The starting design was a 70-residue minibinder against a CooT family nickel-binding protein from a Desulfurococcaceae archaeon. All structures and binding outcomes described here were computed predictions, and none was measured experimentally.

Target sequence, possibly one domain of the protein: MKAILYVTPRPEYYRVAVYLYSDDGKLRENTIYDKIKHIVIENCTVRLNSQIVHDEIAIVVDAEEVSVYLRGESILLIKGSTVR

Starting binder sequence: MSIRERLINYVDEAFKNGKSKQEIMEGYHKNAFFLLDDDPEVDKLSQKELNRVLKRYVKLFDERYEILVQ

Modelled complex:
């Protein structure tokens, strides 16, 4: 699973488009999440927290590779590893 | 040139240049998002409406790629 995030900053939040590609090359998900307040990436796990304070469910994306673009520029590439 | 035309041109050129389907698809969706996001009318759309537009661009890729491989 390869995750590509396209991030667009806005004055008080981020707009985040998430594209998930399976190992066979199929597009599994392409979703825009608006009003994202925080983006946390640890290894190949992405957590998006909404501005909706009463929503306890963060959007979580687990992958073997994560690429992040900010305003069209590549700013992060993380590949999962079973060995450091 | 419309977003649709720009996306079709991207697929055609990438195919002509020998790129794999996955390479073309990834570049296509990158271009589709940034062209959509750059449109000032997009800021008026709800998240649900934005996702409907995004799904139409997925369908456009599938249709165009099938034409090229026939």
């Amino acid at each position: 699973m390869k995750a590509i995030l396209y991030v667009t900053p806005r004055p008080e939040y981020y707009r985040v488009a998430v594209y998930l590609y399976s190992d066979d090359g199929k597009l599994r998900e392409n979703t825009i999440y608006d009003k994202i307040k925080h983006i946390v990436i640890e290894n190949c796990t992405v957590r998006l927290n909404s501005q909706i304070v009463h929503d306890e469910i963060a959007i979580v994306v687990d992958a073997e590779e994560v690429s992040v673009y900010l305003r069209g520029e590549s700013i992060l590439l993380i590949k999962g590893s079973t060995v450091r | 040139m419309s977003i649709r035309e720009r996306l079709i041109n991207y697929v055609d050129e990438a195919f002509k240049n020998g790129k794999s389907k996955q390479e073309i698809m990834e570049g296509y969706h990158k271009n589709a998002f940034f062209l959509l996001d750059d449109d000032p009318e997009v800021d008026k759309l709800s998240q649900k409406e934005l996702n409907r537009v995004l799904k139409r661009y997925v369908k456009l890729f599938d249709e165009r790629y099938e034409i090229l491989v026939q």

The binder lay across the target's strands, mainly through its second and fourth helices. Helix 2 set His29, Phe33 and Phe34 against a surface containing target Tyr6, Ala17 and Tyr19, while helix 4 ran alongside target Asn30 to Asp34. Binder Glu26 formed a salt bridge with target Lys2, and binder Asp37 and Asp43 both paired with target Arg10 and Arg15. Each mutant was compared with the baseline, the best design up to that point. Replacements always refer to binder residues.

Arg52Lys altered a helix 4 residue that had no steady contact with the target. The mutant was predicted to bind about as well as the starting design, which remained the baseline. Lys52 also made no lasting contact, and exchanging one positive side chain for another probably mattered little at such a position.

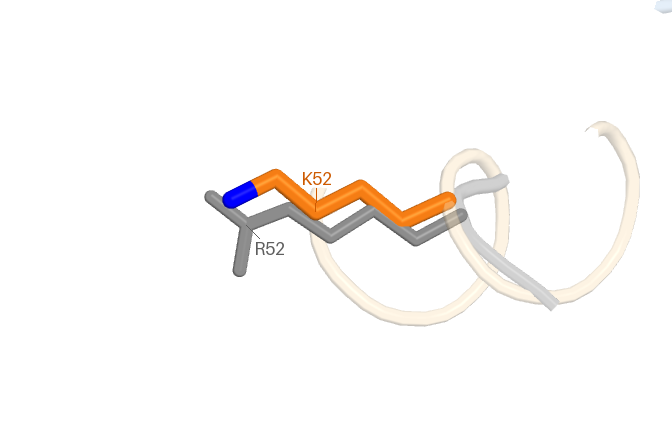
Arg52Lys, with no target residue near enough to draw; in close-ups the old side chain is gray, the new one orange and target residues blue. These views use one predicted model apiece and draw its polar contacts as dashes; the discussion ignores those that don't recur across predictions.

Met25Glu put an acid in place of a helix 2 methionine that packed against target Tyr21. Predicted binding was essentially unchanged, and the replacement was not kept. Glu25 rested on the same ring, suggesting that its methylene groups could stand in for methionine and that the site tolerated a polar end.

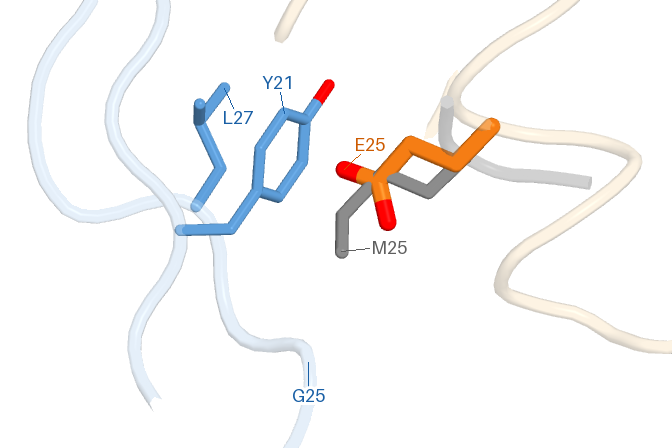
Met25Glu beside target Tyr21, Gly25 and Leu27.

In helix 4, Gln47Glu changed a residue that lay against target Ile32, Tyr33 and Asp34 and hydrogen-bonded to the Asp34 backbone. This mutant was predicted to bind about as tightly as the baseline and was set aside. Glu47 retained both interactions with target Asp34 but left Ile32 and Tyr33, at no evident cost in this background.

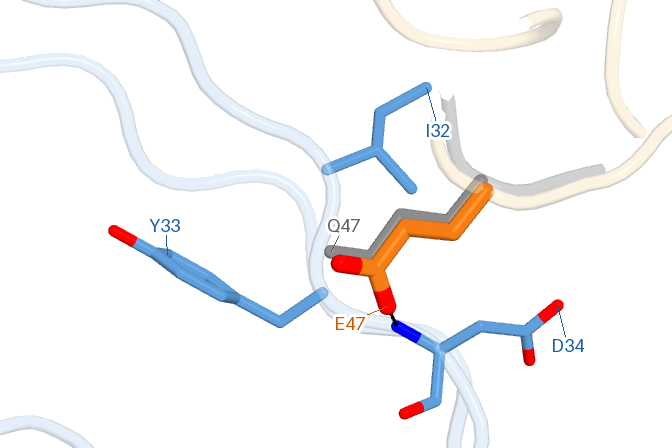
Gln47Glu with target Ile32, Tyr33 and Asp34.

Phe33Trp+Leu54Lys involved both main helices. Phe33 had packed on target Tyr6, Ala17 and Ile32, and Leu54 on target Tyr19, Asn30, Thr31 and Ile32. The pair was predicted to diminish binding and was discarded. Trp33 additionally reached target Arg15, while both Lys54 and binder Asn51 lost contact with target Thr31. A bulkier ring or a charge on this largely nonpolar patch could have been responsible, but the mutant did not separate the two.

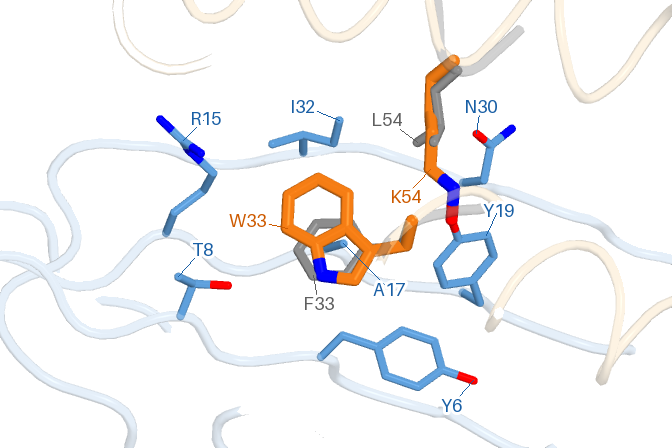
Phe33Trp+Leu54Lys among target Tyr6, Thr8, Arg15, Ala17, Tyr19, Asn30 and Ile32.

Asp38Gly removed a helix 2 side chain that made no steady target contact. The replacement was predicted to boost binding, and the mutant became the baseline. Gly38 made no contact either, but binder His29 now packed on and hydrogen-bonded to target Tyr21, and its backbone bonded to target Tyr19. Binder Leu54 came away from target Tyr19 and Asn30. The benefit appeared indirect, perhaps because glycine's backbone freedom let helix 2 settle differently.

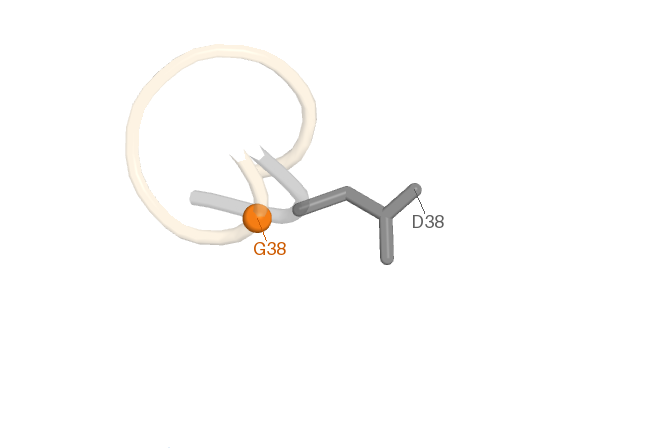
Asp38Gly, with no target residue close enough to be shown.

The next mutant carried Asp43Glu+Lys55His. Asp43, in helix 3, formed salt bridges with target Arg10 and Arg15, and Lys55 hydrogen-bonded to the backbone of target Asn30. It was predicted to bind more weakly and was not retained. The new residues preserved those interactions, and binder Leu50 and Leu54 gained packing, but His29 lost the contacts acquired with Gly38. Altered side-chain reach may have shifted the binder, although neither replacement could be singled out.

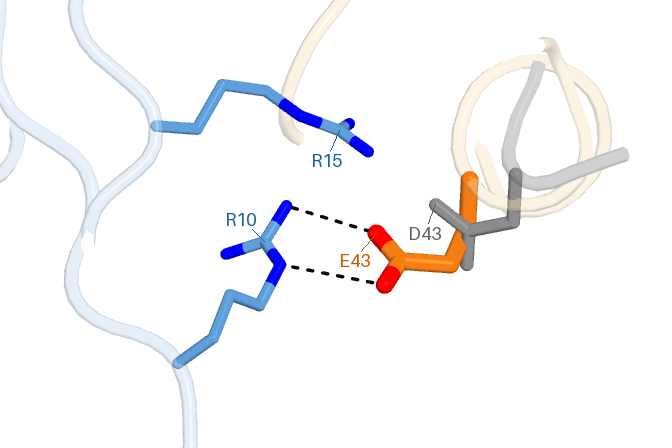
The Asp43Glu replacement facing target Arg10 and Arg15.

Gln47His+Asn51Tyr introduced rings at neighboring turns of helix 4. Gln47 touched target Ile32 and Tyr33 and bonded to the Asp34 backbone, while Asn51 packed on target Thr31 and Ile32 and bonded to the Ile32 backbone. The mutant was predicted to bind far worse and was dropped. No reliable placement on the target emerged, so new contacts could not be assigned. Amides are well suited to pairing with exposed backbone groups, and the rings plausibly could not reproduce that geometry.

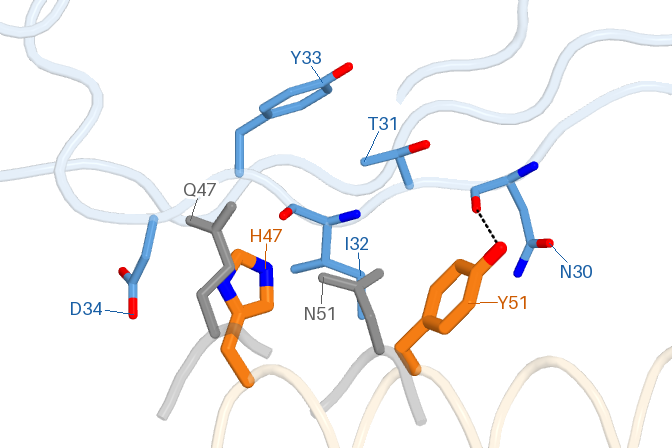
Gln47His+Asn51Tyr with target Asn30, Thr31, Ile32, Tyr33 and Asp34.

Leu50Ile exchanged a helix 4 leucine that rested on target Ile32 for its isomer. It was predicted to diminish binding, and leucine was kept. Ile50 still touched target Ile32 and binder Lys55 engaged target Asn30 more fully, but His29 lost its contacts with Tyr21 and its bond to Tyr19 on the target. Isoleucine branches closer to the backbone, which may have changed how the helix sat.

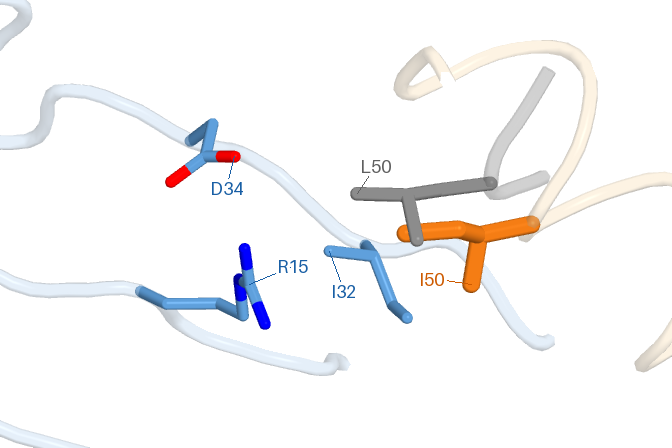
Leu50Ile near target Arg15, Ile32 and Asp34.

Leu50Pro+Lys55Met replaced the same leucine on target Ile32, together with the lysine bonded to the backbone of target Asn30. Much weaker binding was predicted, and the baseline stood. The binder could not be positioned with confidence. Proline tends to disrupt helices and methionine cannot supply lysine's hydrogen bond, so either change could have contributed.

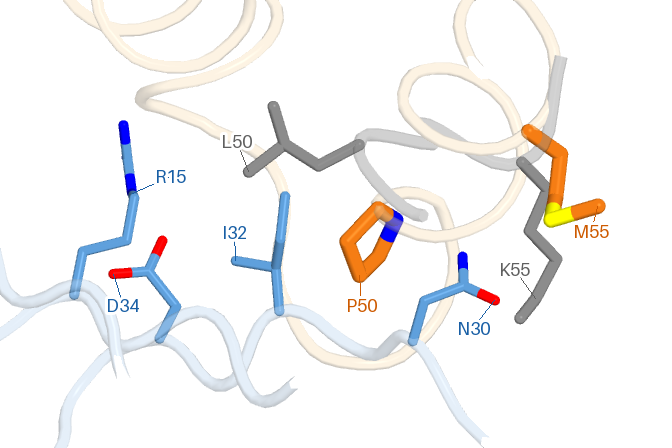
Leu50Pro+Lys55Met laid onto the earlier design's pose, with target Arg15, Asn30, Ile32 and Asp34.

In Gln22Leu+Phe34Leu, both replacements fell in helix 2. Gln22 had touched target Gly25, and Phe34 had packed on target Tyr6, Arg71 and Gly72. The combination was predicted to diminish binding sharply and was rejected. Leu22 still met target Gly25, Leu34 reached only target Gly72, and binder His29 again lost the contacts gained with Gly38. Helix 2 may have been seated less well, but the share of each replacement was unresolved.

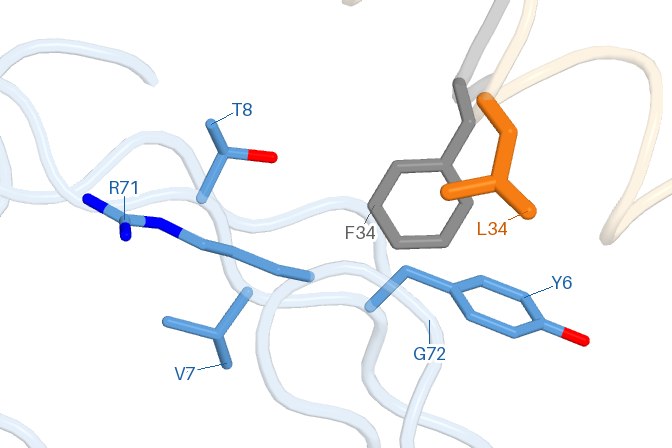
The Phe34Leu replacement with target Tyr6, Val7, Thr8, Arg71 and Gly72.

Glu26Leu+Lys30Ile made two charged helix 2 positions hydrophobic. Glu26 paired with target Lys2, packed on target Ile4 and Tyr21, and bonded through its backbone to target Tyr6. Lys30 lay on target Tyr6 and Gly72 and bonded to the Gly72 backbone. The mutant was predicted to bind far more weakly and was not pursued. It had no dependable modelled position, probably because nonpolar side chains could provide neither the salt bridge nor the lysine's hydrogen bond.

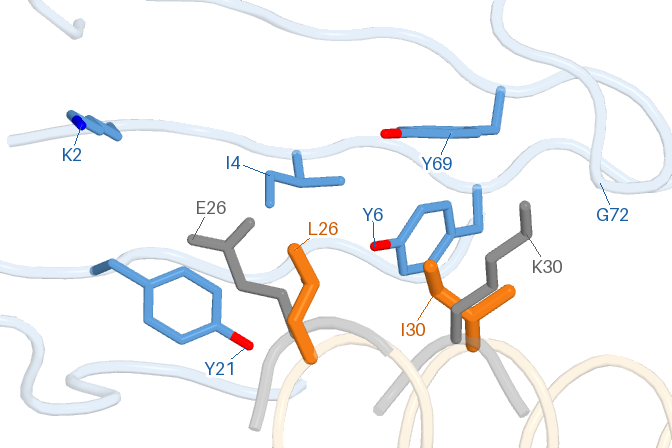
Glu26Leu+Lys30Ile with target Lys2, Ile4, Tyr6, Tyr21, Tyr69 and Gly72.

Gln47Ala truncated the glutamine that packed on target Ile32 and Tyr33 and bonded to the backbone of target Asp34. Predicted binding was worse, so glutamine stayed. Ala47 only grazed target Ile32, and although binder Lys55 gained a bond to target Asn30, His29 lost its hydrogen bonds to target Tyr19 and Tyr21. A methyl group was probably too short to support this part of helix 4.

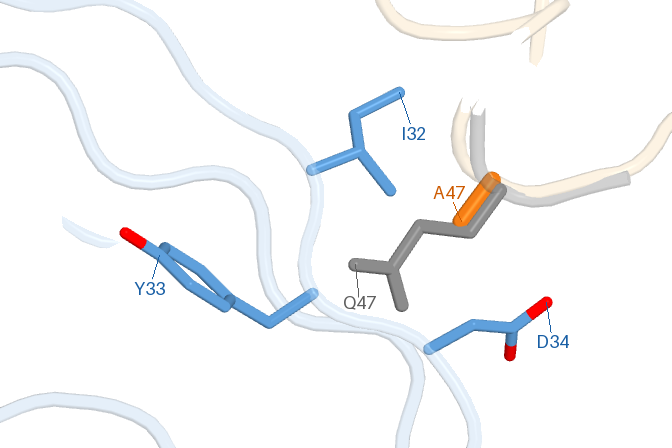
Gln47Ala beside target Ile32, Tyr33 and Asp34.

Gln47Glu was then tested in the Gly38 background, where Gln47 still contacted target Ile32, Tyr33 and the Asp34 backbone. Here it was predicted to diminish binding, and it was not adopted. As before, Glu47 touched only target Asp34. Binder Leu54 gained packing, but His29 lost its Gly38-associated contacts. The starting design never had those contacts to lose, which could explain why the same replacement had been neutral there.

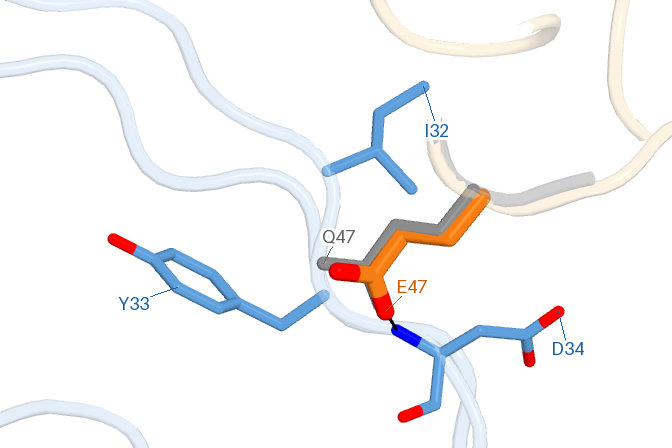
Gln47Glu in the Gly38 background, with target Ile32, Tyr33 and Asp34.

Met25Gln+Phe34Leu changed the methionine on target Tyr21 and the phenylalanine on target Tyr6, Arg71 and Gly72. This mutant was predicted to bind more tightly and became the new baseline. Gln25 only brushed target Tyr21, Gly25 and Leu27, and Leu34 touched just target Gly72. Binder Leu54 regained target Tyr19 and Asn30 while His29 kept its contacts, which may have accounted for the improvement. Because Phe34Leu had also appeared in a much weaker predicted binder, its effect seemed to depend on its partner, and neither replacement could be credited alone.

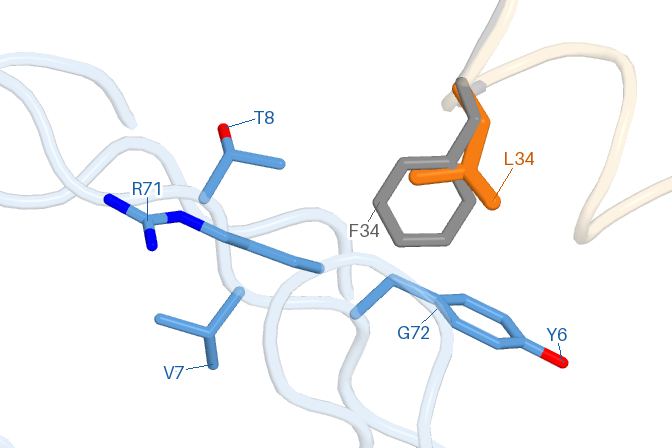
The Phe34Leu replacement of this mutant, with target Tyr6, Val7, Thr8, Arg71 and Gly72.

Glu26Asp+Lys30Met shortened the acid that paired with target Lys2 and packed on Ile4 and Tyr21, and replaced the lysine that lay on target Tyr6 and bonded to the Gly72 backbone. It was predicted to bind worse than the new baseline and was discarded. Asp26 lost the salt bridge and scarcely reached target Tyr6 and Tyr21, while Met30 kept the packing without the hydrogen bond. Binder Leu54 and Val58 also lost contacts. The result suggested that reach and polar ends mattered for this pair.

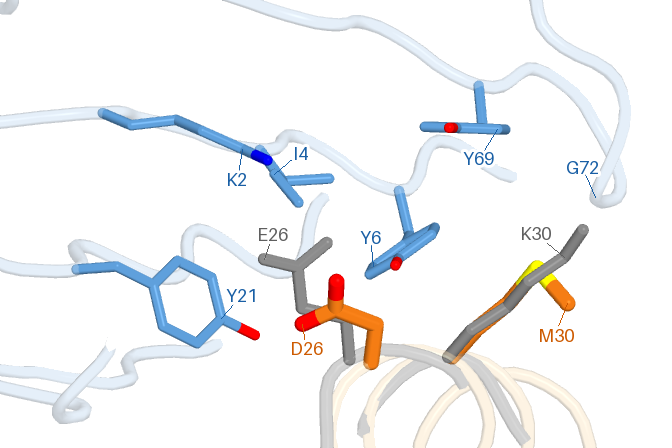
Glu26Asp+Lys30Met among target Lys2, Ile4, Tyr6, Tyr21, Tyr69 and Gly72.

Leu54Phe enlarged the residue packed against target Tyr19, Asn30 and Ile32. Weaker binding was predicted, and the baseline was unchanged. Phe54 added target Ala17 and Thr31 to its contacts, with some further gains along helix 4. However, binder Glu26 left target Tyr21, the Asp37 backbone lost a bond to target Arg10, and Gln47 traded its packing on target Ile32 for a hydrogen bond. The ring apparently found room at the expense of the fit elsewhere.

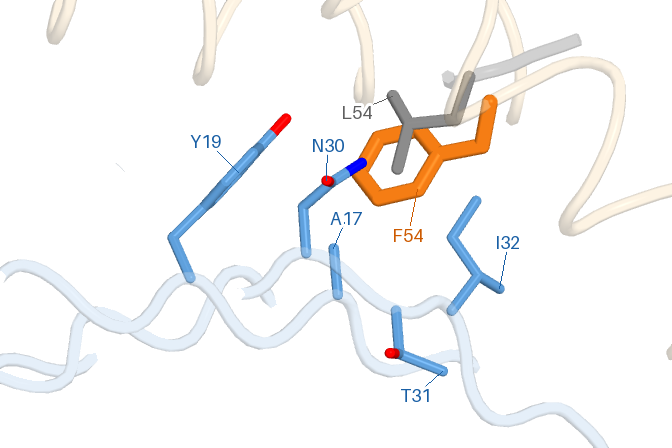
Leu54Phe with target Ala17, Tyr19, Asn30, Thr31 and Ile32.

Gln22Thr altered a residue that had no persistent target contact in this baseline. The replacement was predicted to leave binding about the same and was not carried forward. Thr22 likewise stayed clear of the target, consistent with a peripheral position that accepted either polar side chain.

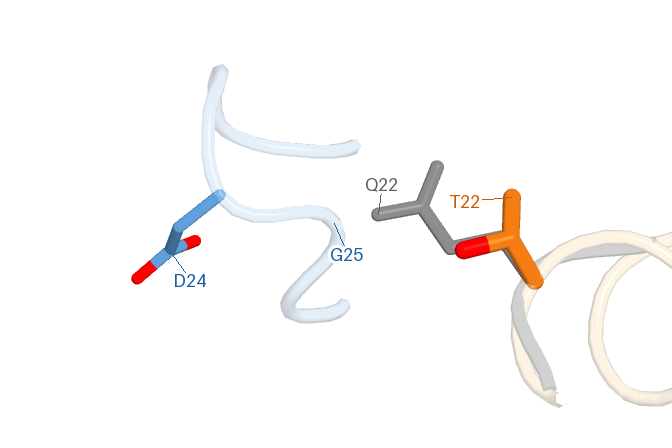
Gln22Thr near target Asp24 and Gly25.

Leu50Tyr placed an aromatic ring where leucine touched target Ile32. The mutant was predicted to bind more weakly and was set aside. Tyr50 contacted both Ile32 and Arg15 of the target, but binder Gln47 no longer packed on Ile32. Together with the isoleucine result, this suggested that the site preferred the particular shape of leucine.

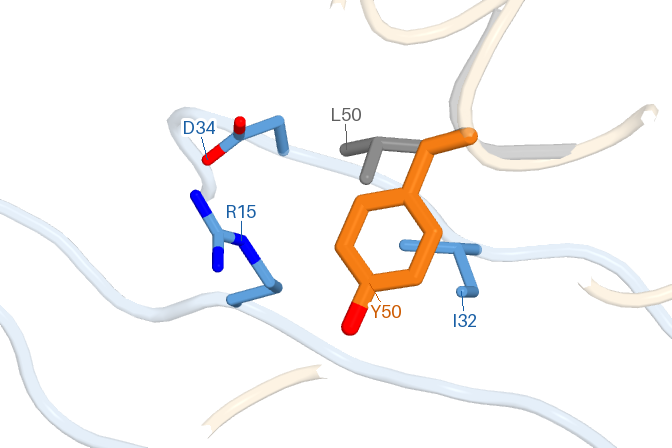
Leu50Tyr with target Arg15, Ile32 and Asp34.

Phe33Trp was also made on its own, in a baseline where Phe33 packed on target Tyr6, Thr8, Arg15, Ala17 and Ile32. It was predicted to diminish binding greatly, and phenylalanine was retained. Trp33 kept these contacts except Thr8, and binder Lys30 and Gln47 gained some packing. However, binder Asp37 lost its salt bridge with target Arg15 and its backbone bond to Arg10, and the His29 backbone lost its bond to target Tyr19. The larger ring probably displaced helix 2 from its polar partners.

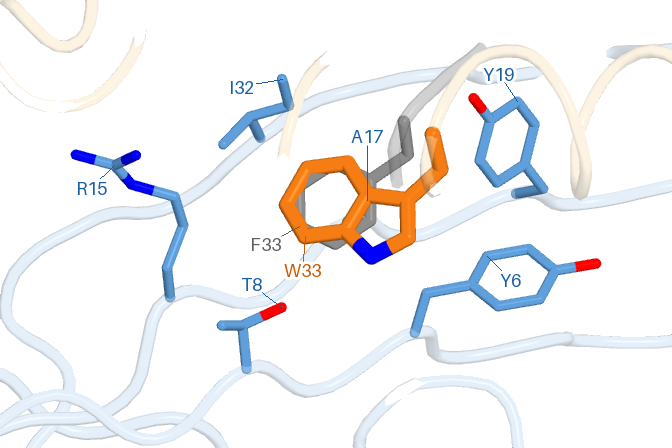
Phe33Trp among target Tyr6, Thr8, Arg15, Ala17, Tyr19 and Ile32.

The best design overall carried Met25Gln+Phe34Leu+Asp38Gly. It was predicted to bind far better than the starting design, and its interface was modelled with confidence.

Final binder sequence: MSIRERLINYVDEAFKNGKSKQEIQEGYHKNAFLLLDGDPEVDKLSQKELNRVLKRYVKLFDERYEILVQ

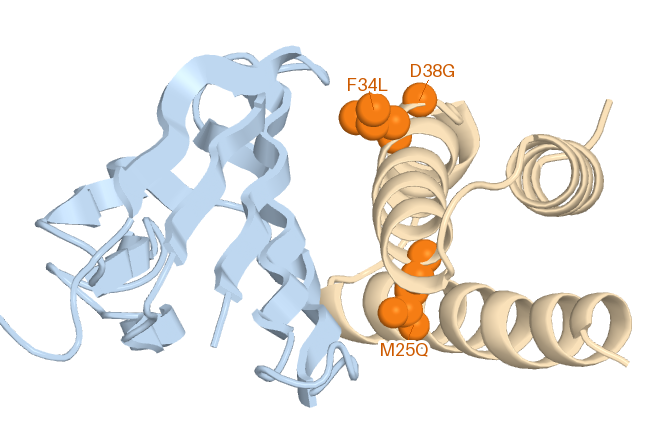
The final complex, with the target in pale blue, the binder in pale orange and side chains that differ from the start as orange spheres.

Taken together, the predictions favored a snug hydrophobic center: binder Phe33 over target Tyr6, Ala17 and Ile32, with Leu50 and Leu54 around target Ile32. Larger rings at these positions diminished predicted binding even when they touched more of the target. Around this center, the favored design placed a long acid at binder position 26 for target Lys2, lysine at 30 for the target Gly72 backbone, and aspartates at 37 and 43 for target Arg10 and Arg15. Binder Gln47, Asn51 and Lys55 supplied hydrogen bonds to the target backbone at Asp34, Ile32 and Asn30. Several of these preferences rested on paired replacements, and Asp37 was never varied.

Binder His29, also never varied, bonded to target Tyr19 and Tyr21 in both improved designs, and those bonds often disappeared when predicted binding fell. The predictions favored glycine at binder position 38 and glutamine at 25 together with leucine at 34, and tolerated conservative polar changes at 22 and 52. They argued against enlarging the central side chains, changing the branching at 50, placing proline in helix 4, or shortening or removing the polar side chains that reached the target's charges and exposed backbone.